# Substitutions in a minibinder against a cytochrome c domain

The target, a cytochrome c domain-containing protein from Pseudomonadota: MNTSLLACLSIVLTGLLAQASHAAEAAPPDTLKSGKQVYNEVCMACHDTGVAHAPRFRNKADWAPLIEEGQGILTAHAWVGVRAMPAKGGKPELRLVEFSRAVAYMASQSGGDWEDPDAGMMKKIRHEAEERLEKAIKEAQAMKQELHRLNEEDD

The starting minibinder, 64 residues long: SLELYAAMIEVTAEVRKRYRRENGLDPEPPGDDVDLDSPEYQAMRADARRLIAEVIERFERAAR

Backbone model:
Amino acid sequence: MNTSLLACLSIVLTGLLAQASHAAEAAPPDTLKSGKQVYNEVCMACHDTGVAHAPRFRNKADWAPLIEEGQGILTAHAWVGVRAMPAKGGKPELRLVEFSRAVAYMASQSGGDWEDPDAGMMKKIRHEAEERLEKAIKEAQAMKQELHRLNEEDD
Amino acid sequence: SLELYAAMIEVTAEVRKRYRRENGLDPEPPGDDVDLDSPEYQAMRADARRLIAEVIERFERAAR
Repeated sequence: MNTSLLACLSIVLTGLLAQASHAAEAAPPDTLKSGKQVYNEVCMACHDTGVAHAPRFRNKADWAPLIEEGQGILTAHAWVGVRAMPAKGGKPELRLVEFSRAVAYMASQSGGDWEDPDAGMMKKIRHEAEERLEKAIKEAQAMKQELHRLNEEDD
Repeated sequence: SLELYAAMIEVTAEVRKRYRRENGLDPEPPGDDVDLDSPEYQAMRADARRLIAEVIERFERAAR
């Protein structure tokens, strides 16, 4: 009698653990665009041929130094805008997570091993983007101060 | 220039929609089902490259 009760309890416990493991595989929301979709809809306009010195999709030599900068830094700088690349890749409607997936996709197809950003990577991206924007605001305020001085001279 | 980039993106989007319709695909898919290595995608890329080059030339002439 005792061995039968222990066997029943073990089967139930094992089944419950298997169900819990299965539930841990939740997928990301279906409403968010994949990196591949964002690349095809937006990024390929420049990154397919390398116009405006854009690093070319699937070109390992173009991407190697960018991949070396790291996923957090590269994604953040591209989001804010860097050199000839405009903020948000020129598409103001892009959400940061969708943009970040496109960067990871392009890097992964161009010699890198980046994956879609997890919560930790997204936190790093936001932090780096905020730092870059704070620097740009400070520089813009300095230029505005210069104009205020020039306007006072005219009075 | 933001205007140049917006024009390049718009041209690429129109070419992509045309090629999807010509191949019986949903022009606004919920996910991305395109095969980047297919002949159809390569033909679309070639058309997009030509139209992008034309857009760039127009903006360069306007900037003179």

The site centres on the target's largely helical stretch from K36 to D48, with neighbouring loops. It offers nonpolar surface at V42, M44, A45, V51, F57 and P86, an amide at N40, and charges at K36, E41, D48 and R58. The binder meets it with two helices and their connecting loop. All structures and changes in binding described here come from prediction, not measurement.

## R49Q

R49, in the binder's second helix, rests against target T49. With glutamine there, predicted binding is about the same, and the starting design remains the running best. Q49 keeps that contact and hydrogen-bonds to target D48, which suggests that a neutral polar group can stand in for the charge.

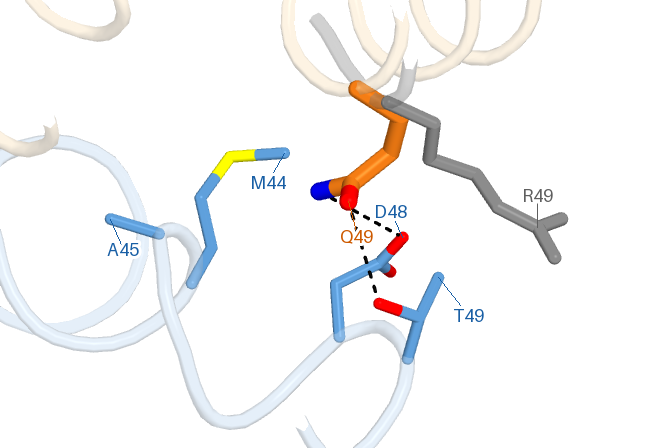
R49Q near target D48 and T49, with the old side chain gray, the new one orange and target residues blue. These views use one predicted model apiece and draw its polar contacts as dashes; the description keeps to bonds found in a majority of the models.

## P30R + G31L

Binder loop residues P30 and G31 only graze target Q37. The double substitution ranks worse. R30 bonds to the backbone of target D30 and L31 meets target Q37 and N40, but binder R16 loses its salt bridge to target E41. The added contacts may not repay the disturbance around them.

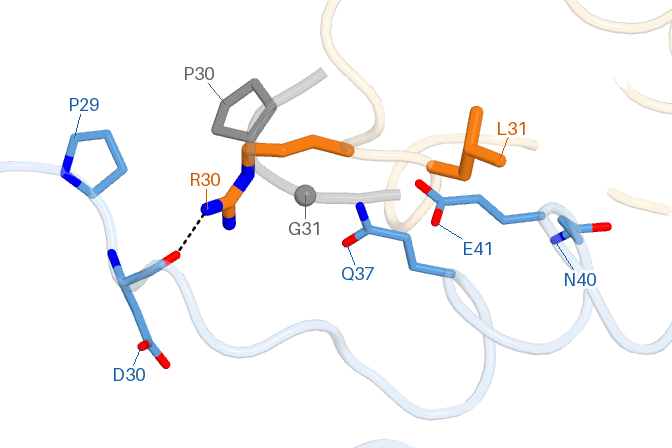
P30R + G31L with target D30, Q37, N40 and E41.

## T12S + L36A

T12, in the binder's first helix, touches target M44 and A45, while loop residue L36 nestles among target K36, F57 and R58. Shortening both makes predicted binding far weaker, and no reliable binding mode emerges. Lost nonpolar contact at position 36 is a plausible cause, though the substitutions are not tested separately.

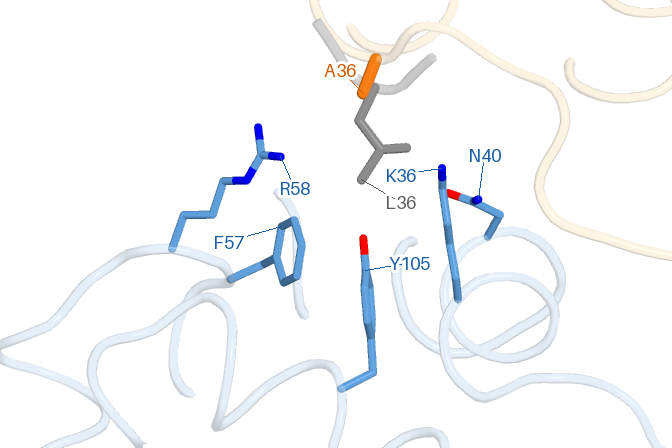
L36A overlaid on the earlier design's pose, near target K36, F57 and R58.

## G31D + M44V

Binder G31 brushes target Q37, and binder M44 lies against the target's own M44. This pair gives a poorer predicted binder. D31 makes only marginal contact, V44 has no lasting partner, and binder T12 also loses target M44. Valine may be too short to cover that methionine.

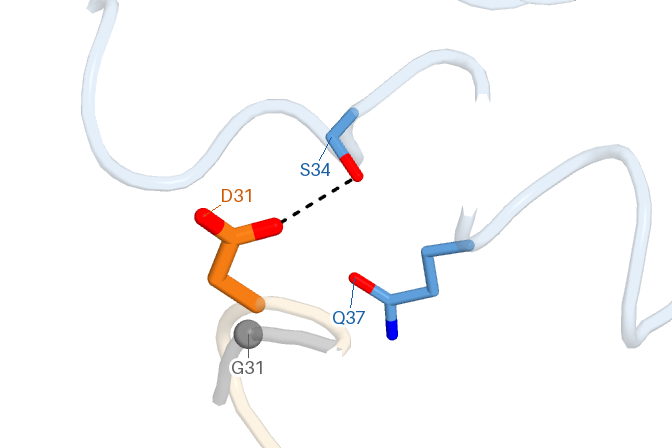
G31D beside target S34 and Q37.

## L36Y + I52Q

These substitutions replace the leucine beside target F57 and the isoleucine covering target A45. The predicted effect is strongly negative. Y36 hydrogen-bonds to target N40 and Y105, and Q52 to the backbone of target A45, while binder Y41 loses its hold on N40. The new bonds probably fail to offset the displaced tyrosine and the lost nonpolar packing.

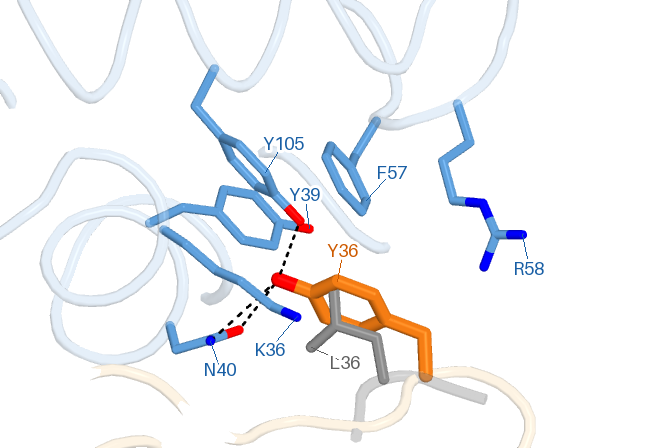
L36Y among target Y39, N40, F57 and Y105.

## L36K

Here binder L36, which contacts target K36, F57 and R58, changes alone. The design ranks far worse and has no dependable placement on the target. Lysine would bring a positive charge between two basic residues, where leucine presumably suits the aromatic ring and the hydrocarbon stems of its neighbours.

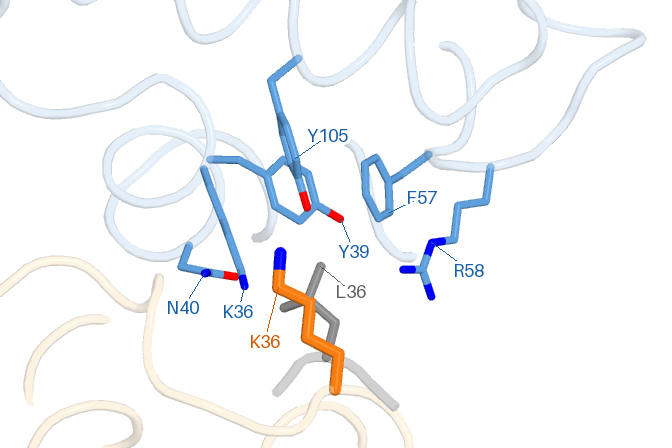
L36K overlaid on the earlier design's pose, near target K36, F57 and R58.

## Y41T + I56Y

Binder Y41 lies against target N40 and hydrogen-bonds to it, and I56 touches target V51. Replacing both is predicted to destabilize the complex severely, leaving its geometry uncertain. Threonine probably cannot reach N40, and tyrosine may crowd V51; either could be responsible.

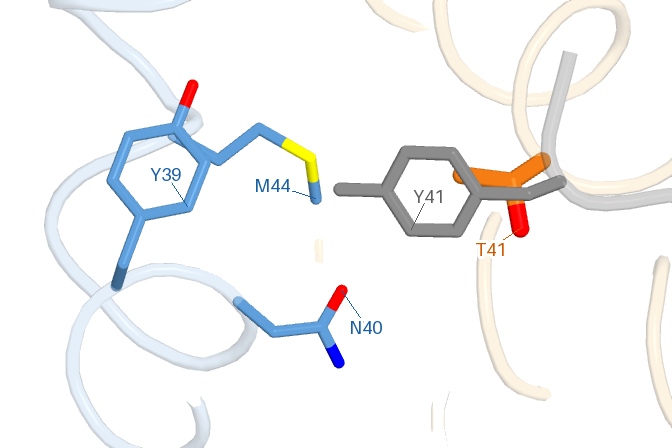
Y41T near target Y39, N40 and M44.

## T12S + V34D

Binder T12 contacts target M44 and A45, and the backbone of loop residue V34 bonds to target K36. Predicted binding is stronger, and this design becomes the running best. S12 retains A45, D34 keeps the backbone bond, and binder D32 gains a bond to target S34, although the R16 salt bridge is lost. Aspartate may suit the nearby lysine, but neither substitution is isolated. Since serine is tolerated here, L36A is the likelier cause of the earlier loss.

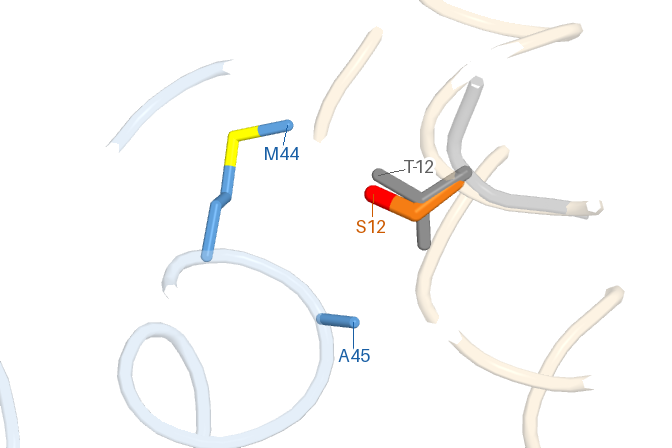
T12S beside target M44 and A45.

## R45H

R45, in the binder's second helix, forms a salt bridge with target D48. Histidine makes a much poorer predicted binder. H45 still hydrogen-bonds to D48 and also touches target M44, but it is shorter and mostly uncharged, so the ion pair appears to be what matters.

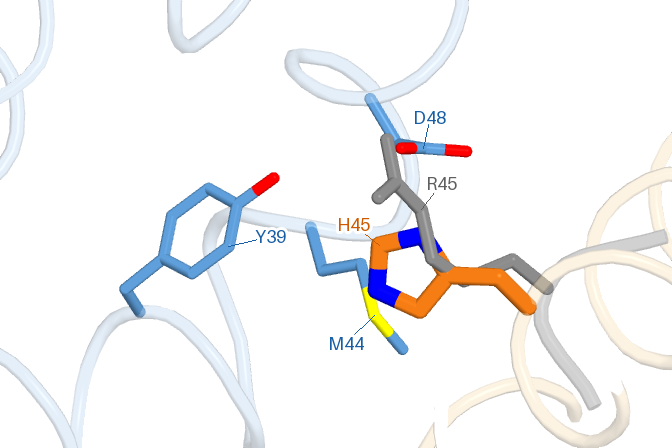
R45H with target Y39, M44 and D48.

## A13M + D37T

Binder A13 scarcely reaches target E41, whereas D37 forms a salt bridge with target R58. The design ranks far worse, with no trustworthy model of the complex. Losing the charge pair is a likely cost, and methionine's bulk may add to it.

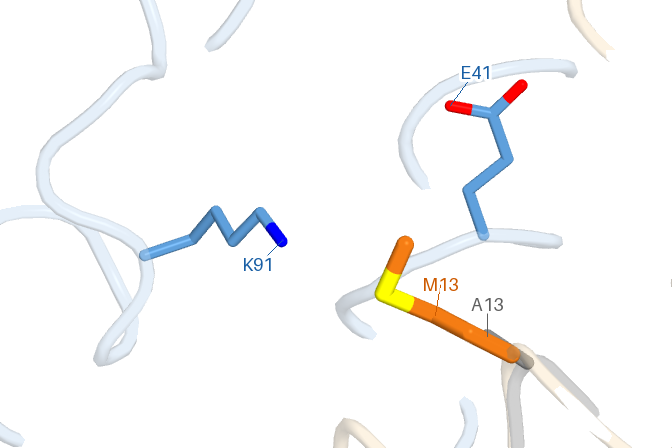
A13M near target E41 and K91.

## D34L + R49W

In the running best, D34 bonds through its backbone to target K36, and R49 both touches target T49 and pairs with target D48. Predicted binding becomes far weaker, and the binder's position is unresolved. Both substitutions put hydrophobic groups beside target charges, which may explain the loss.

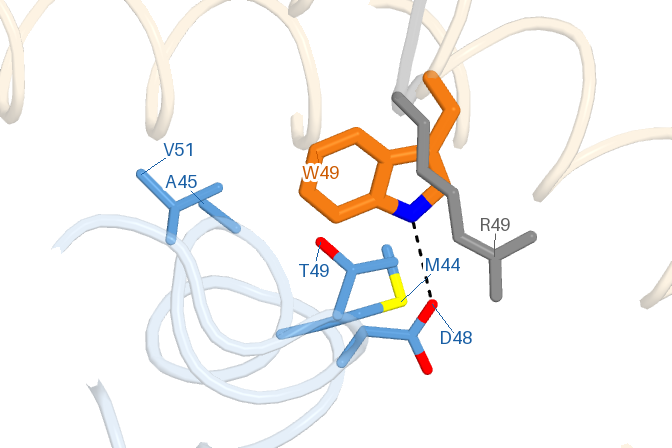
R49W near target D48, T49 and V51.

## I9L + D37Y

Binder I9 fits against target V42 and G90, and D37 pairs with target R58. The predicted effect is large and negative, and no contacts can be assigned reliably. The acid facing R58 is again removed, so leucine's different branching cannot be judged on its own.

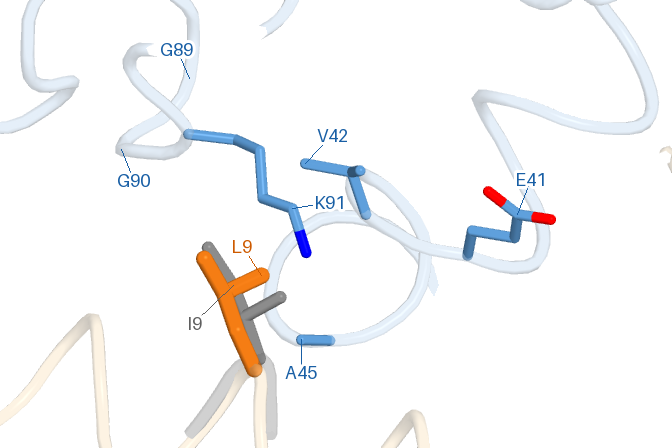
I9L beside target V42 and G90.

## R49L

Leucine alone replaces the binder arginine that engages target D48 and T49. This is predicted to destabilize the complex greatly. L49 touches both residues, but the binder shifts, with S12 leaving target A45 and L36 leaving target R58. Given that glutamine is tolerated in the starting design, the position seems to need a polar partner for D48.

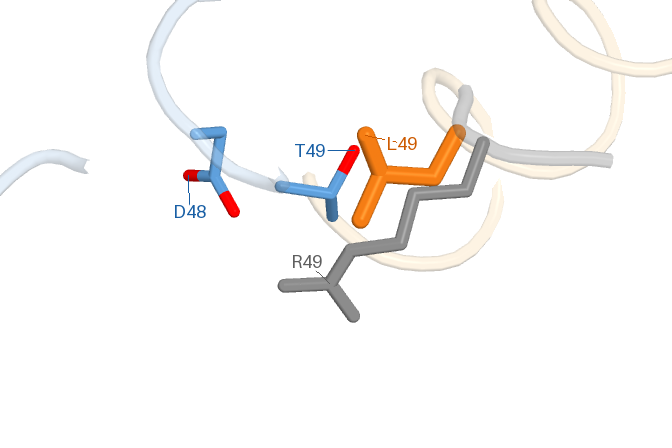
R49L against target D48 and T49.

## I9K + D37Q

Binder I9, on target V42 and G90, now takes a charge, while D37, opposite target R58, gives one up. The result is a far poorer predicted binder with no well-defined binding mode. Burying lysine and breaking the salt bridge could each contribute.

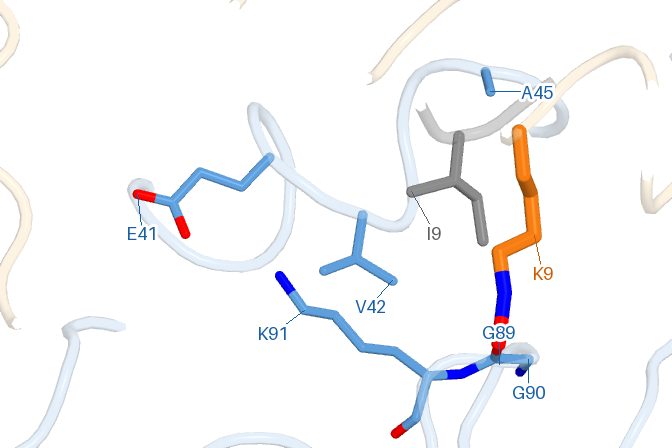
I9K near target V42, G90 and K91.

## P30A

P30 of the running best leans on target Q37. Alanine ranks better and is carried forward. A30 only skims Q37 and nothing is gained elsewhere, so the contacts do not explain the result. Removing proline's backbone constraint may let the loop settle more easily.

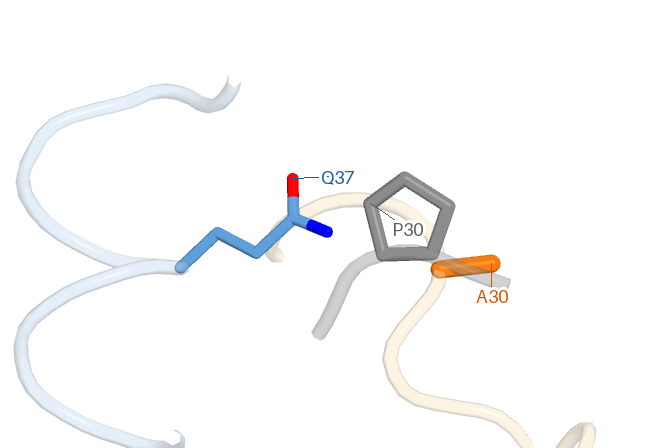
P30A beside target Q37.

## D32Y + Y41Q

Binder D32 hydrogen-bonds to target S34 and, through its backbone, to target K36, while Y41 bonds to target N40. With both replaced, predicted binding is much weaker. Y32 lies on target Q37 and N40 without those bonds, Q41 makes no persistent contact, and binder D34 loses a bond to N40. The polar network appears to unravel.

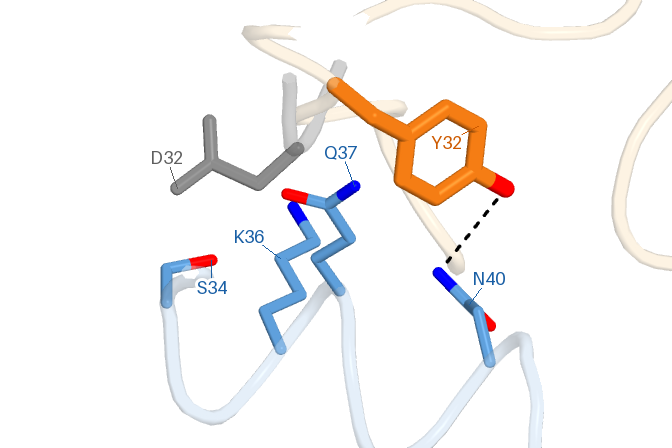
D32Y with target S34, K36, Q37 and N40.

## M44F + A46E

Binder M44 touches target M44, while A46 has no regular target partner. The pair is predicted to stabilize the complex and joins the running best. F44 keeps the methionine contact and E46 stays unengaged; binder Y41 gains packing against target N40, and R49 loses its salt bridge. An aromatic ring may cover methionine better, though an indirect contribution from E46 cannot be excluded.

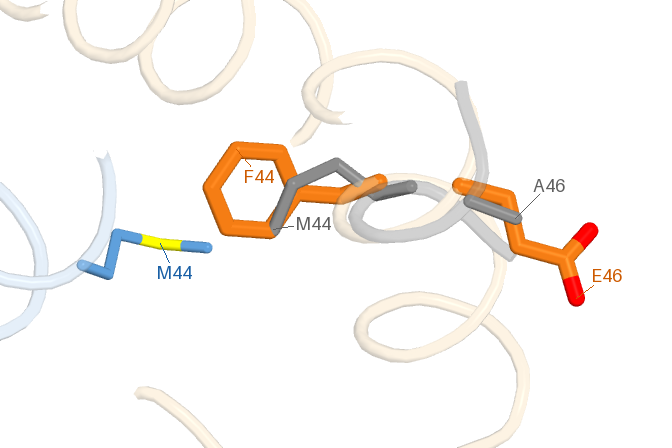
M44F + A46E with target M44.

## Y5R

Y5, in the binder's first helix, contacts target C46 and P86 and hydrogen-bonds to the backbone of target A84. Arginine ranks worse. R5 preserves the bond and the proline contact but loses C46, suggesting that the ring supplies packing that a flexible chain cannot.

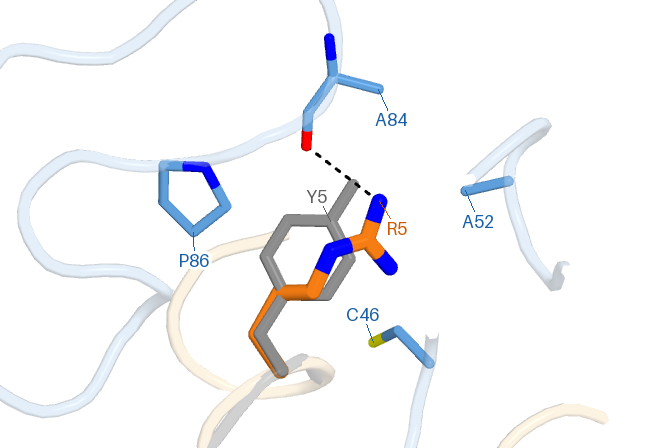
Y5R near target C46, A84 and P86.

## The final design and what the target favors

The best design carries T12S + P30A + V34D + M44F + A46E. It ranks far better than the start, and its interface is predicted with confidence.

Its sequence: SLELYAAMIEVSAEVRKRYRRENGLDPEPAGDDDDLDSPEYQAFREDARRLIAEVIERFERAAR

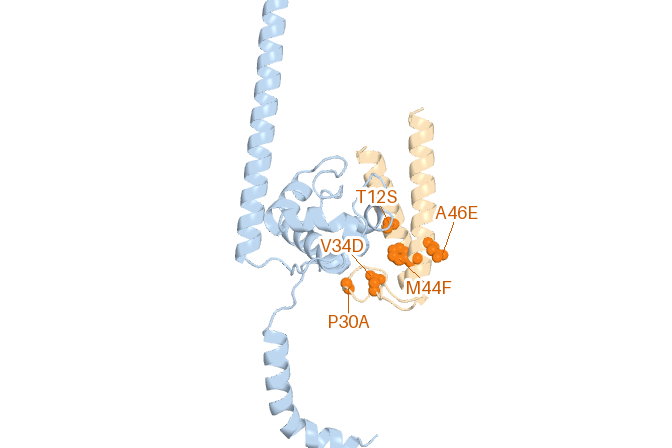
The final complex, with the target pale blue, the binder pale orange and side chains that differ from the start as orange spheres.

The clearest evidence comes from single substitutions. The predictions favor leucine at binder position 36 against target F57 and R58, arginine at 45 opposite target D48, a polar residue such as arginine or glutamine at 49, tyrosine at 5, and alanine over proline at 30.

Paired substitutions point, less surely, to aspartates at binder positions 32, 34 and 37, facing target S34, K36 and R58. They also support tyrosine at 41 for target N40 and phenylalanine at 44 for target M44. Binder M8, I9, I52 and I56 supply the modelled nonpolar cover over target V42, A45 and V51, with a small residue at 12 alongside.

The predictions disfavor a positive charge at binder position 36, a hydrophobic residue at 49, and every tested design lacking the acid at 37. They also caution against adding contacts at the expense of established packing or hydrogen bonds.